Q: How does this antibody Fv sit on its target, an LTXXQ motif family protein from Flavobacteriaceae?

Target: MKKLVPILLLLISLNLTAQHKNRDRVKALKVAFITEKLDLSEKEAQAFWPIYNAFESKRANIKYNELRGIKKEIDEKIETMTNAEASKLITRINNAENEMHELKMEFSKKILEILPPKKVILLKTAEDDFKRKMFEEFKKLKRERN

Starting design: VH: QVQLQESGPGLVKPSETLSLTCTVSGFSLSGKSWHWVRQAPGKGLEWLGVIIVGFSPIYNTPFTSRLTISVDTSKNQFSLKLSSVTAADTAVYYCARVRRNYFAHWGQGTLVTVSS VL: EIVLTQSPDFQSVTPKEKVTITCRASQSISSDLHWYQQKPDQSPKLLIKHASTLQSGIPSRFSGSGSGTDFTLTINSLEAEDAATYYCQQVRLFPYTFGQGTKLEIK

A model of the two together, with the target as the first chain:
Amino acid sequence: MKKLVPILLLLISLNLTAQHKNRDRVKALKVAFITEKLDLSEKEAQAFWPIYNAFESKRANIKYNELRGIKKEIDEKIETMTNAEASKLITRINNAENEMHELKMEFSKKILEILPPKKVILLKTAEDDFKRKMFEEFKKLKRERN
Amino acid sequence: QVQLQESGPGLVKPSETLSLTCTVSGFSLSGKSWHWVRQAPGKGLEWLGVIIVGFSPIYNTPFTSRLTISVDTSKNQFSLKLSSVTAADTAVYYCARVRRNYFAHWGQGTLVTVSS
Amino acid sequence: EIVLTQSPDFQSVTPKEKVTITCRASQSISSDLHWYQQKPDQSPKLLIKHASTLQSGIPSRFSGSGSGTDFTLTINSLEAEDAATYYCQQVRLFPYTFGQGTKLEIK
């Protein structure tokens, strides 16, 4: 009993460390990709990155803690879900989507104060292209594993 | 007006650490990506890694255990350390600045020889 | 990692001739490919960016074409000063990689 608890805590700790290393690696790749695409000045970079990182953190929270949780609940419970439960989920979805929209509008306003509009368009394009590149790499690794 | 200049010892003993510095004039390091590339004598170009001020560096896969890239913004310099060197690490080392994903500015290059 | 294979490795060429160098990627890189020229004892010099865009200050005899996996650098009327080694580079994914190089010499 006592020896199993320390071993289990170590195994849990190793899994969490691996997840954090993957997130840090993906973040580093994204930052490098955006940096090379936008070619920011020193003044632009100093203003941009704090705003961008705060936006990304809030966006991730809505995506992974709200929307993904709702999708999982639907997938697990749809066959037995009552109309009352479905109505509450619809309200939660709408609220999360409104929150996401407001976050994106706020971000757009802040970024336009510090970057030329052409660089704001480049950021959107860079983010879309990065997602596509990462999805292609994910599909490649999945095929090689299988 | 932008200039990059590599500096460091030209001779390094096997198993020791190769250490180079790139001094940048004309540009601040912030907001740009800064790269190291090397070329063994008579061989092709090999990308080593990149650093951006305030973020973790990205290294080429074979070098992840031996390579450290760092910045010193007060001196407008970025540096390379390659540990446990062998004769295979003998090369001309270039620092470079990337603009829109292409290497627009290169240093002159510095030859580092790994020999006893 | 994305491997770039250039062809030929070496070519001896008469001035005024048209020269074609190819670069093949191991997977699609869209147009995320650049071409560099390197003369002996010099740093690489950017010639073509994004597969086909001529860098400012580079003579119009140089051109690039292609997308996906197959790319071409063309020198339409070779000059003596074009004797050099030429490299392609992909910047689609880290790690960035270079082709093995094509050395051009003057006959």

A: It covers a mostly helical patch. Several side chains hydrogen-bond to target E36, basic residues surround target D39, and hydrophobic ones cover target A28, L29, V31, A32 and W49. Every structure and outcome here is computed, with nothing measured. Numbering is sequential along each chain.

Q: Heavy-chain S30 rests against target E42. What does S30->I do?

A: It is predicted to bind better and becomes the incumbent, the design that further mutations build on. Isoleucine meets the same glutamate, probably covering more of its nonpolar stem.

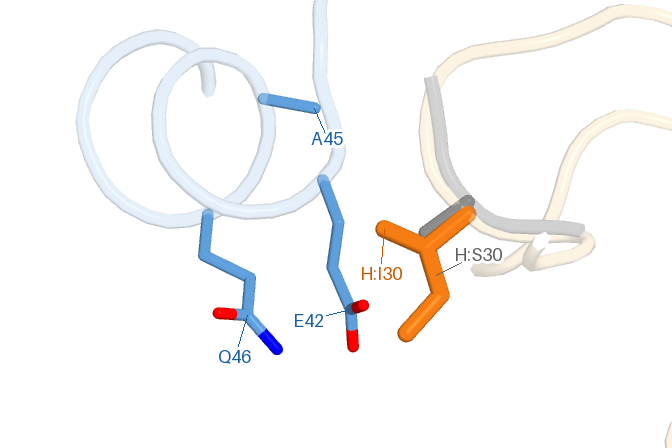
Heavy-chain S30->I near target E42, A45 and Q46, with the old side chain gray, the new one orange and target residues blue. Throughout, dashed lines are the polar contacts of just the one model drawn; the text follows the consensus of the predictions, so the two can differ.

Q: Heavy-chain V50 grazes target E36, while light-chain R92 lies against target K133 and pairs with E136. What about V50->F/R92->K?

A: Predicted affinity falls sharply. The phenylalanine reaches target A32, the lysine pairs with target D129, and the pose shifts, with heavy-chain S28 losing target E42. The bulky ring may displace the antibody, but either mutation could be responsible.

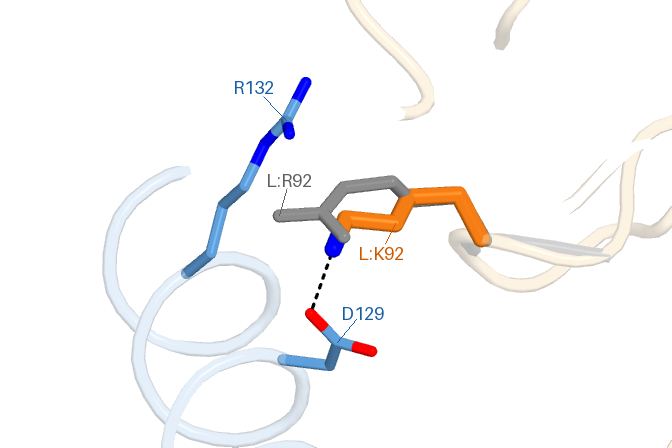
Light-chain R92->K near target D129 and R132, with the old binder laid onto the new pose.

Q: And heavy-chain S33->H, where serine hydrogen-bonds to target E36?

A: This candidate is predicted to bind far worse, and no reliable pose emerges. Histidine is probably too large for the space around E36.

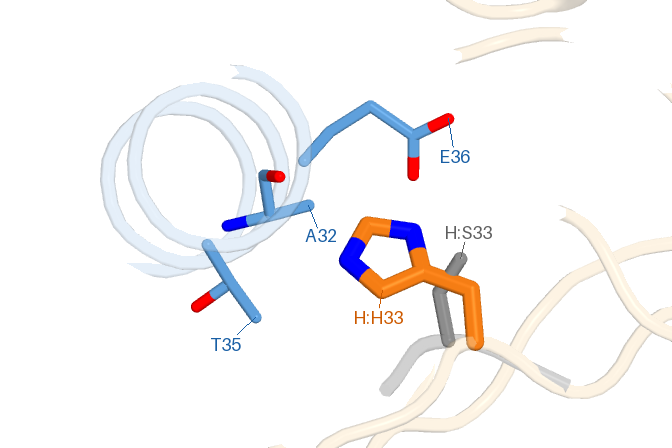
Heavy-chain S33->H with target A32, T35 and E36.

Q: What about heavy-chain I52->V/light-chain V91->S? The isoleucine touches target V31, A32 and T35, while light-chain V91 has no steady partner.

A: Predicted affinity rises, and both mutations join the incumbent. The new valine keeps those contacts, the serine brushes target K133, and heavy-chain R99 settles against target D39. Smaller side chains may ease the fit, though neither earns the credit alone.

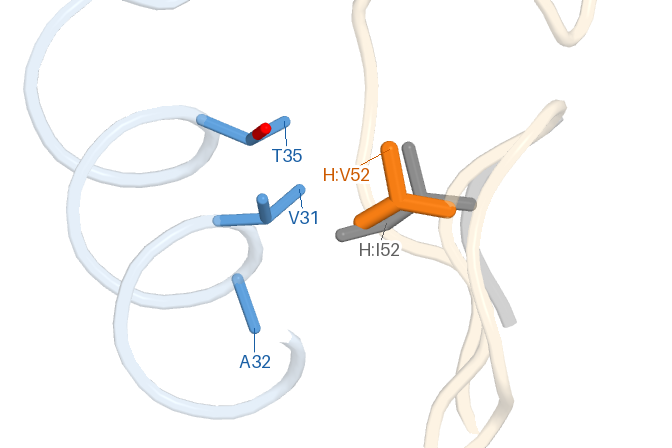
Heavy-chain I52->V with target V31, A32 and T35.

Q: Heavy-chain G31 shares a backbone hydrogen bond with target L40, and light-chain Y96 hydrogen-bonds to target E36. How does G31->L/Y96->E fare?

A: Predicted affinity is far lower, and the antibody cannot be placed with confidence. Leucine may crowd the target's loop, glutamate may repel E36, or both.

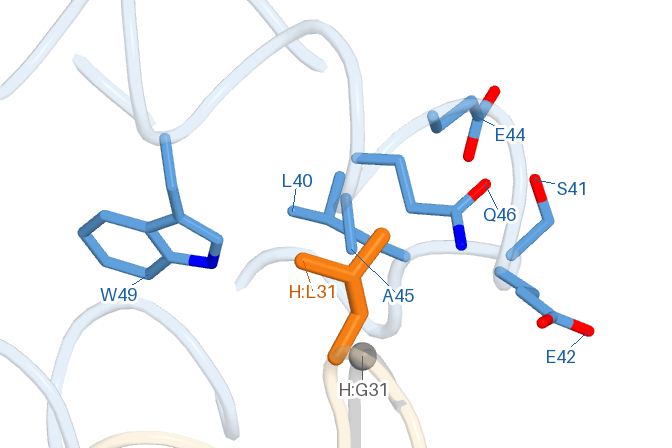
Heavy-chain G31->L laid onto the earlier design's pose, near target L40, E42, A45 and W49.

Q: Heavy-chain H35 also hydrogen-bonds to target E36. What follows from H35->R?

A: It is expected to reduce affinity. Arginine forms a salt bridge with E36, but the light chain loses contacts with target E137 and A32. Accommodating the longer side chain may disturb the neighboring interface.

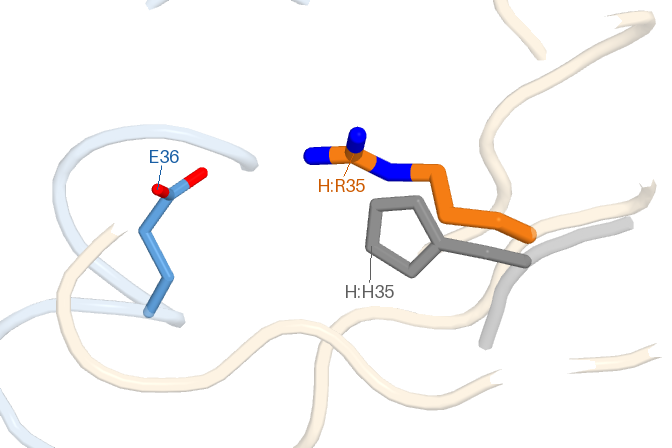
Heavy-chain H35->R with target E36.

Q: And heavy-chain N101->E, where asparagine hydrogen-bonds to target E36 and K37?

A: The candidate is predicted to bind worse. Glutamate gains a salt bridge with K37, but placing a negative charge near E36 probably costs more than that returns.

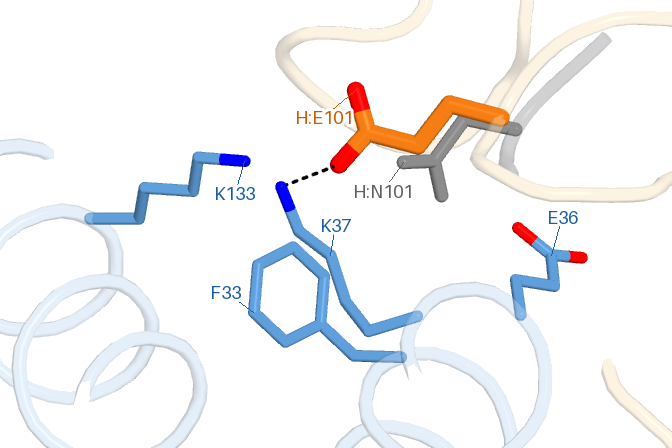
Heavy-chain N101->E with target F33, E36, K37 and K133.

Q: Heavy-chain R99 lies against target D39 and forms a salt bridge with it. What does R99->L change?

A: Predicted affinity is about the same, so the incumbent stays. Leucine keeps the packing without the charge, perhaps tolerated because heavy-chain K32 and R97 already pair with D39.

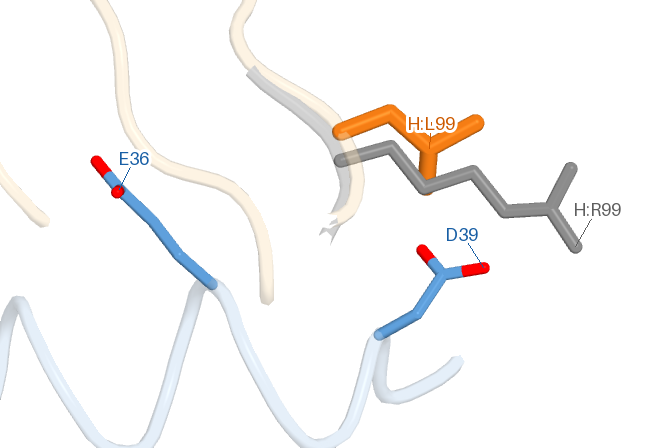
Heavy-chain R99->L with target E36 and D39.

Q: What about heavy-chain R97->E/V98->R? The original arginine pairs with target D39, and the valine touches target E36.

A: Predicted affinity falls. The new arginine pairs with E36, but the glutamate finds no steady partner, and heavy-chain N101 loses its hydrogen bonds to the target. Charge reversal and crowding could both contribute.

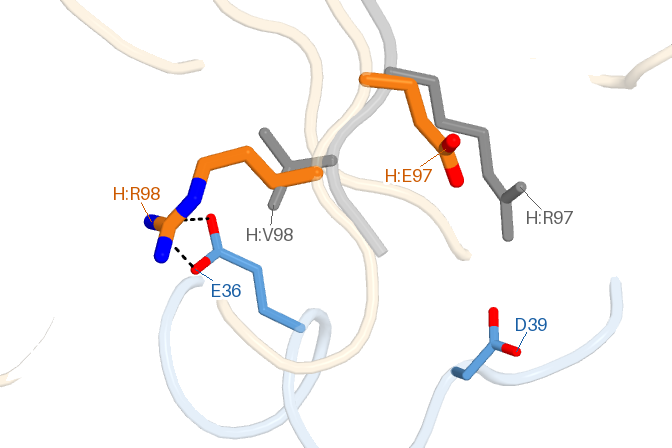
Heavy-chain R97->E/V98->R with target E36 and D39.

Q: Light-chain F94 covers target L29 and A32, near light-chain Y96 on target E36. What happens with F94->L/Y96->P?

A: Together they are expected to reduce affinity. Leucine reaches only L29, proline makes no lasting contact, and heavy-chain N101 again loses its hydrogen bonds. The aromatic rings probably fill this area better, though their roles cannot be separated here.

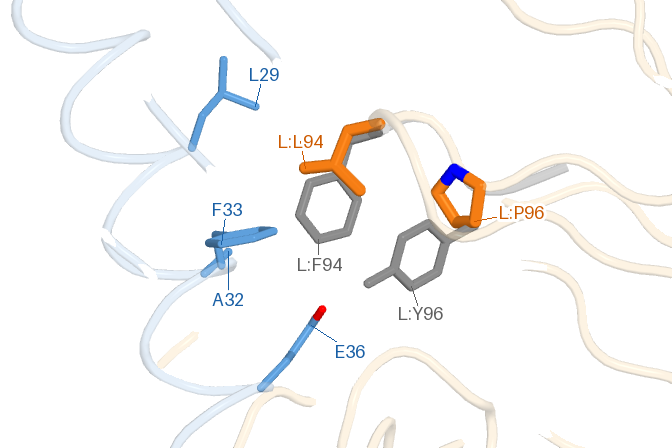
Light-chain F94->L/Y96->P with target L29, A32, F33 and E36.

Q: Heavy-chain K32 pairs with target D39 and hydrogen-bonds to the backbone of D39 and L40. Heavy-chain F55 touches target K27, V31 and W49. How does K32->P/F55->I compare?

A: It is predicted to bind much worse. Proline only skims target T35 and L40, while isoleucine meets target A28 and V31 but misses W49. Losing a polar anchor and aromatic packing together may explain the size of the drop.

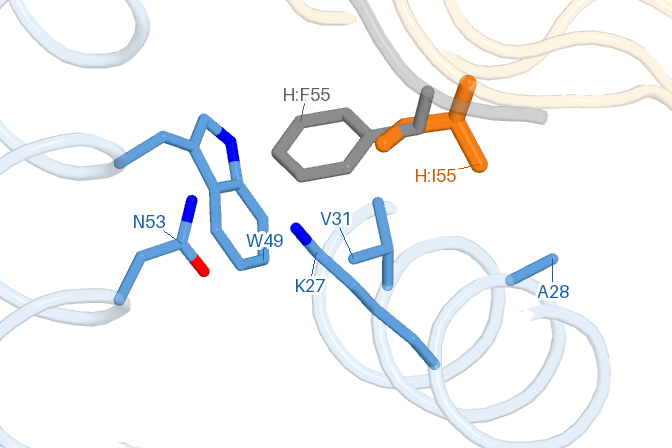
Heavy-chain F55->I with target K27, A28, V31 and W49.

Q: And heavy-chain I30->S, where isoleucine sits against target E42?

A: Predicted affinity is lower. Serine still touches E42, so the contact partner alone does not explain it, but the result agrees with the earlier preference for isoleucine.

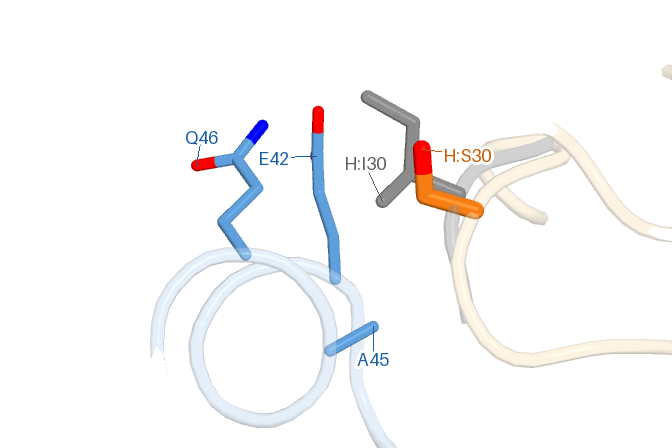
Heavy-chain I30->S with target E42, A45 and Q46.

Q: What does heavy-chain F55->L do, replacing the ring on target K27, V31 and W49?

A: Predicted affinity falls. Leucine retains only V31, and heavy-chain V52 and I58 lose some packing too. Hydrophobicity alone seems insufficient without the ring's reach and flat face.

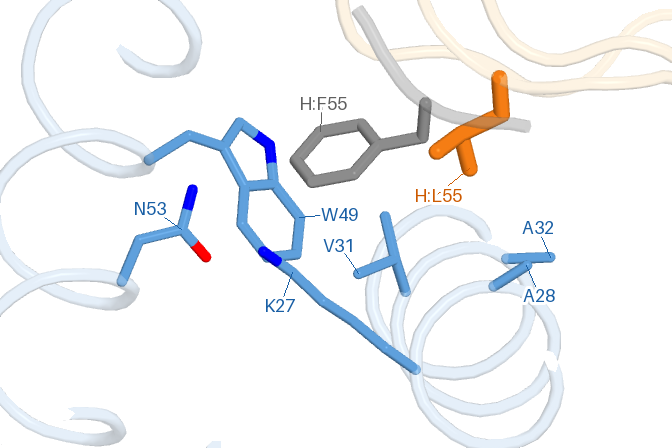
Heavy-chain F55->L with target K27, A28, V31 and W49.

Q: And heavy-chain G31->H, at the backbone hydrogen bond to target L40?

A: This candidate is predicted to bind worse. Histidine reaches target A45 and W49, but the backbone bond disappears, along with packing on target E42 and the salt bridge from heavy-chain K32. Glycine probably lets the two loops approach closely.

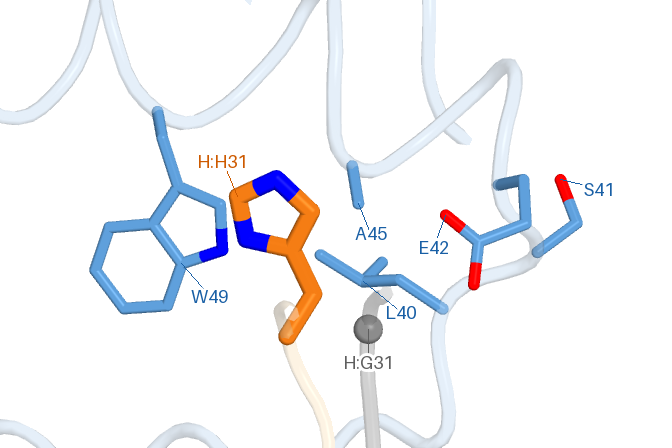
Heavy-chain G31->H with target L40, E42, A45 and W49.

Q: What about heavy-chain N101->Y, replacing the asparagine bonded to target E36 and K37?

A: It is expected to enhance affinity and becomes the incumbent. Tyrosine lies across target F33, E36 and K37 and hydrogen-bonds to the F33 backbone. It likely buries more surface while avoiding the charge that glutamate brings here.

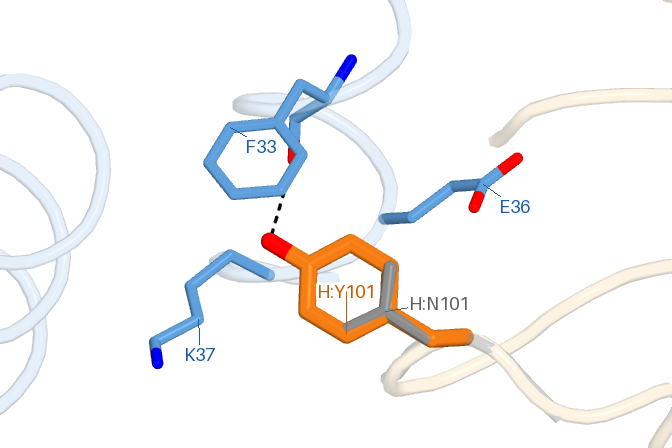
Heavy-chain N101->Y with target F33, E36 and K37.

Q: How does heavy-chain S33->D/F55->V fare? Serine hydrogen-bonds to target E36, and phenylalanine spans target K27, V31 and W49.

A: Predicted affinity is lower than the incumbent's. Aspartate puts a like charge beside E36, and valine touches only V31. Repulsion and lost packing plausibly both matter.

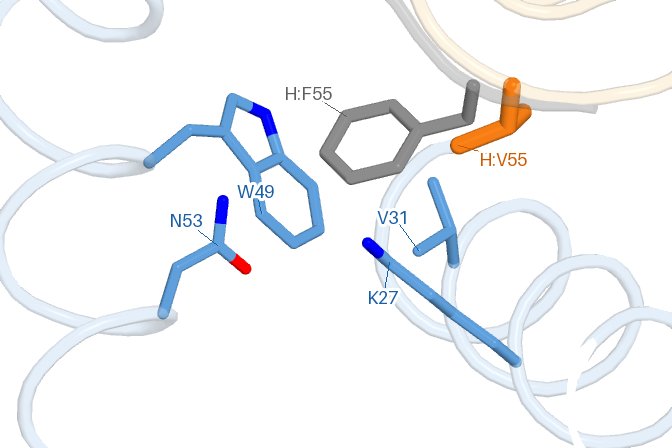
Heavy-chain F55->V with target K27, V31, W49 and N53.

Q: Which design comes out best overall?

A: The one carrying heavy-chain S30->I/I52->V/N101->Y and light-chain V91->S. It is predicted to bind far better than the start, with a confidently modelled interface.

Its sequence: VH: QVQLQESGPGLVKPSETLSLTCTVSGFSLIGKSWHWVRQAPGKGLEWLGVIVVGFSPIYNTPFTSRLTISVDTSKNQFSLKLSSVTAADTAVYYCARVRRYYFAHWGQGTLVTVSS VL: EIVLTQSPDFQSVTPKEKVTITCRASQSISSDLHWYQQKPDQSPKLLIKHASTLQSGIPSRFSGSGSGTDFTLTINSLEAEDAATYYCQQSRLFPYTFGQGTKLEIK

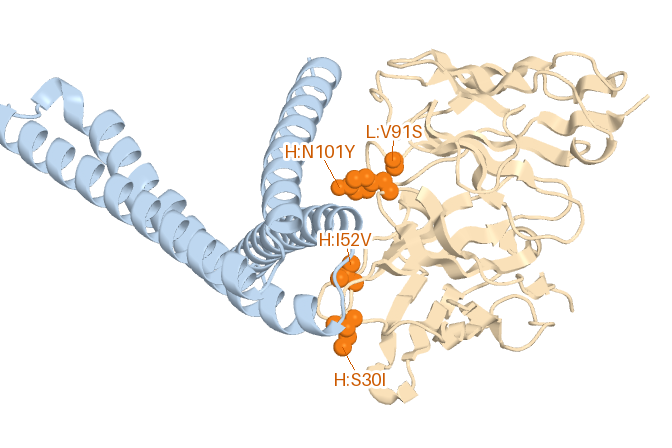
The whole final complex, with the target pale blue, the binder pale orange and side chains that differ from the start as orange spheres.

Q: What does this target want from a binder?

A: The predictions favor neutral hydrogen-bonding partners around target E36: a small heavy-chain S33, heavy-chain H35 and light-chain Y96. Candidates that add an acid or an arginine beside E36 fare worse, even with a new salt bridge. Target D39 appears to suit basic residues at heavy-chain 32 and 97, while the charge at heavy-chain 99 is dispensable.

They also favor aromatic packing, with heavy-chain F55 on target V31 and W49, heavy-chain Y101 across target F33 and K37, and probably light-chain F94 on target L29 and A32. In the heavy chain, they prefer isoleucine to serine at 30 and accept valine at 52, and they argue against adding bulk at G31 or S33 or trading the F55 ring for an aliphatic side chain.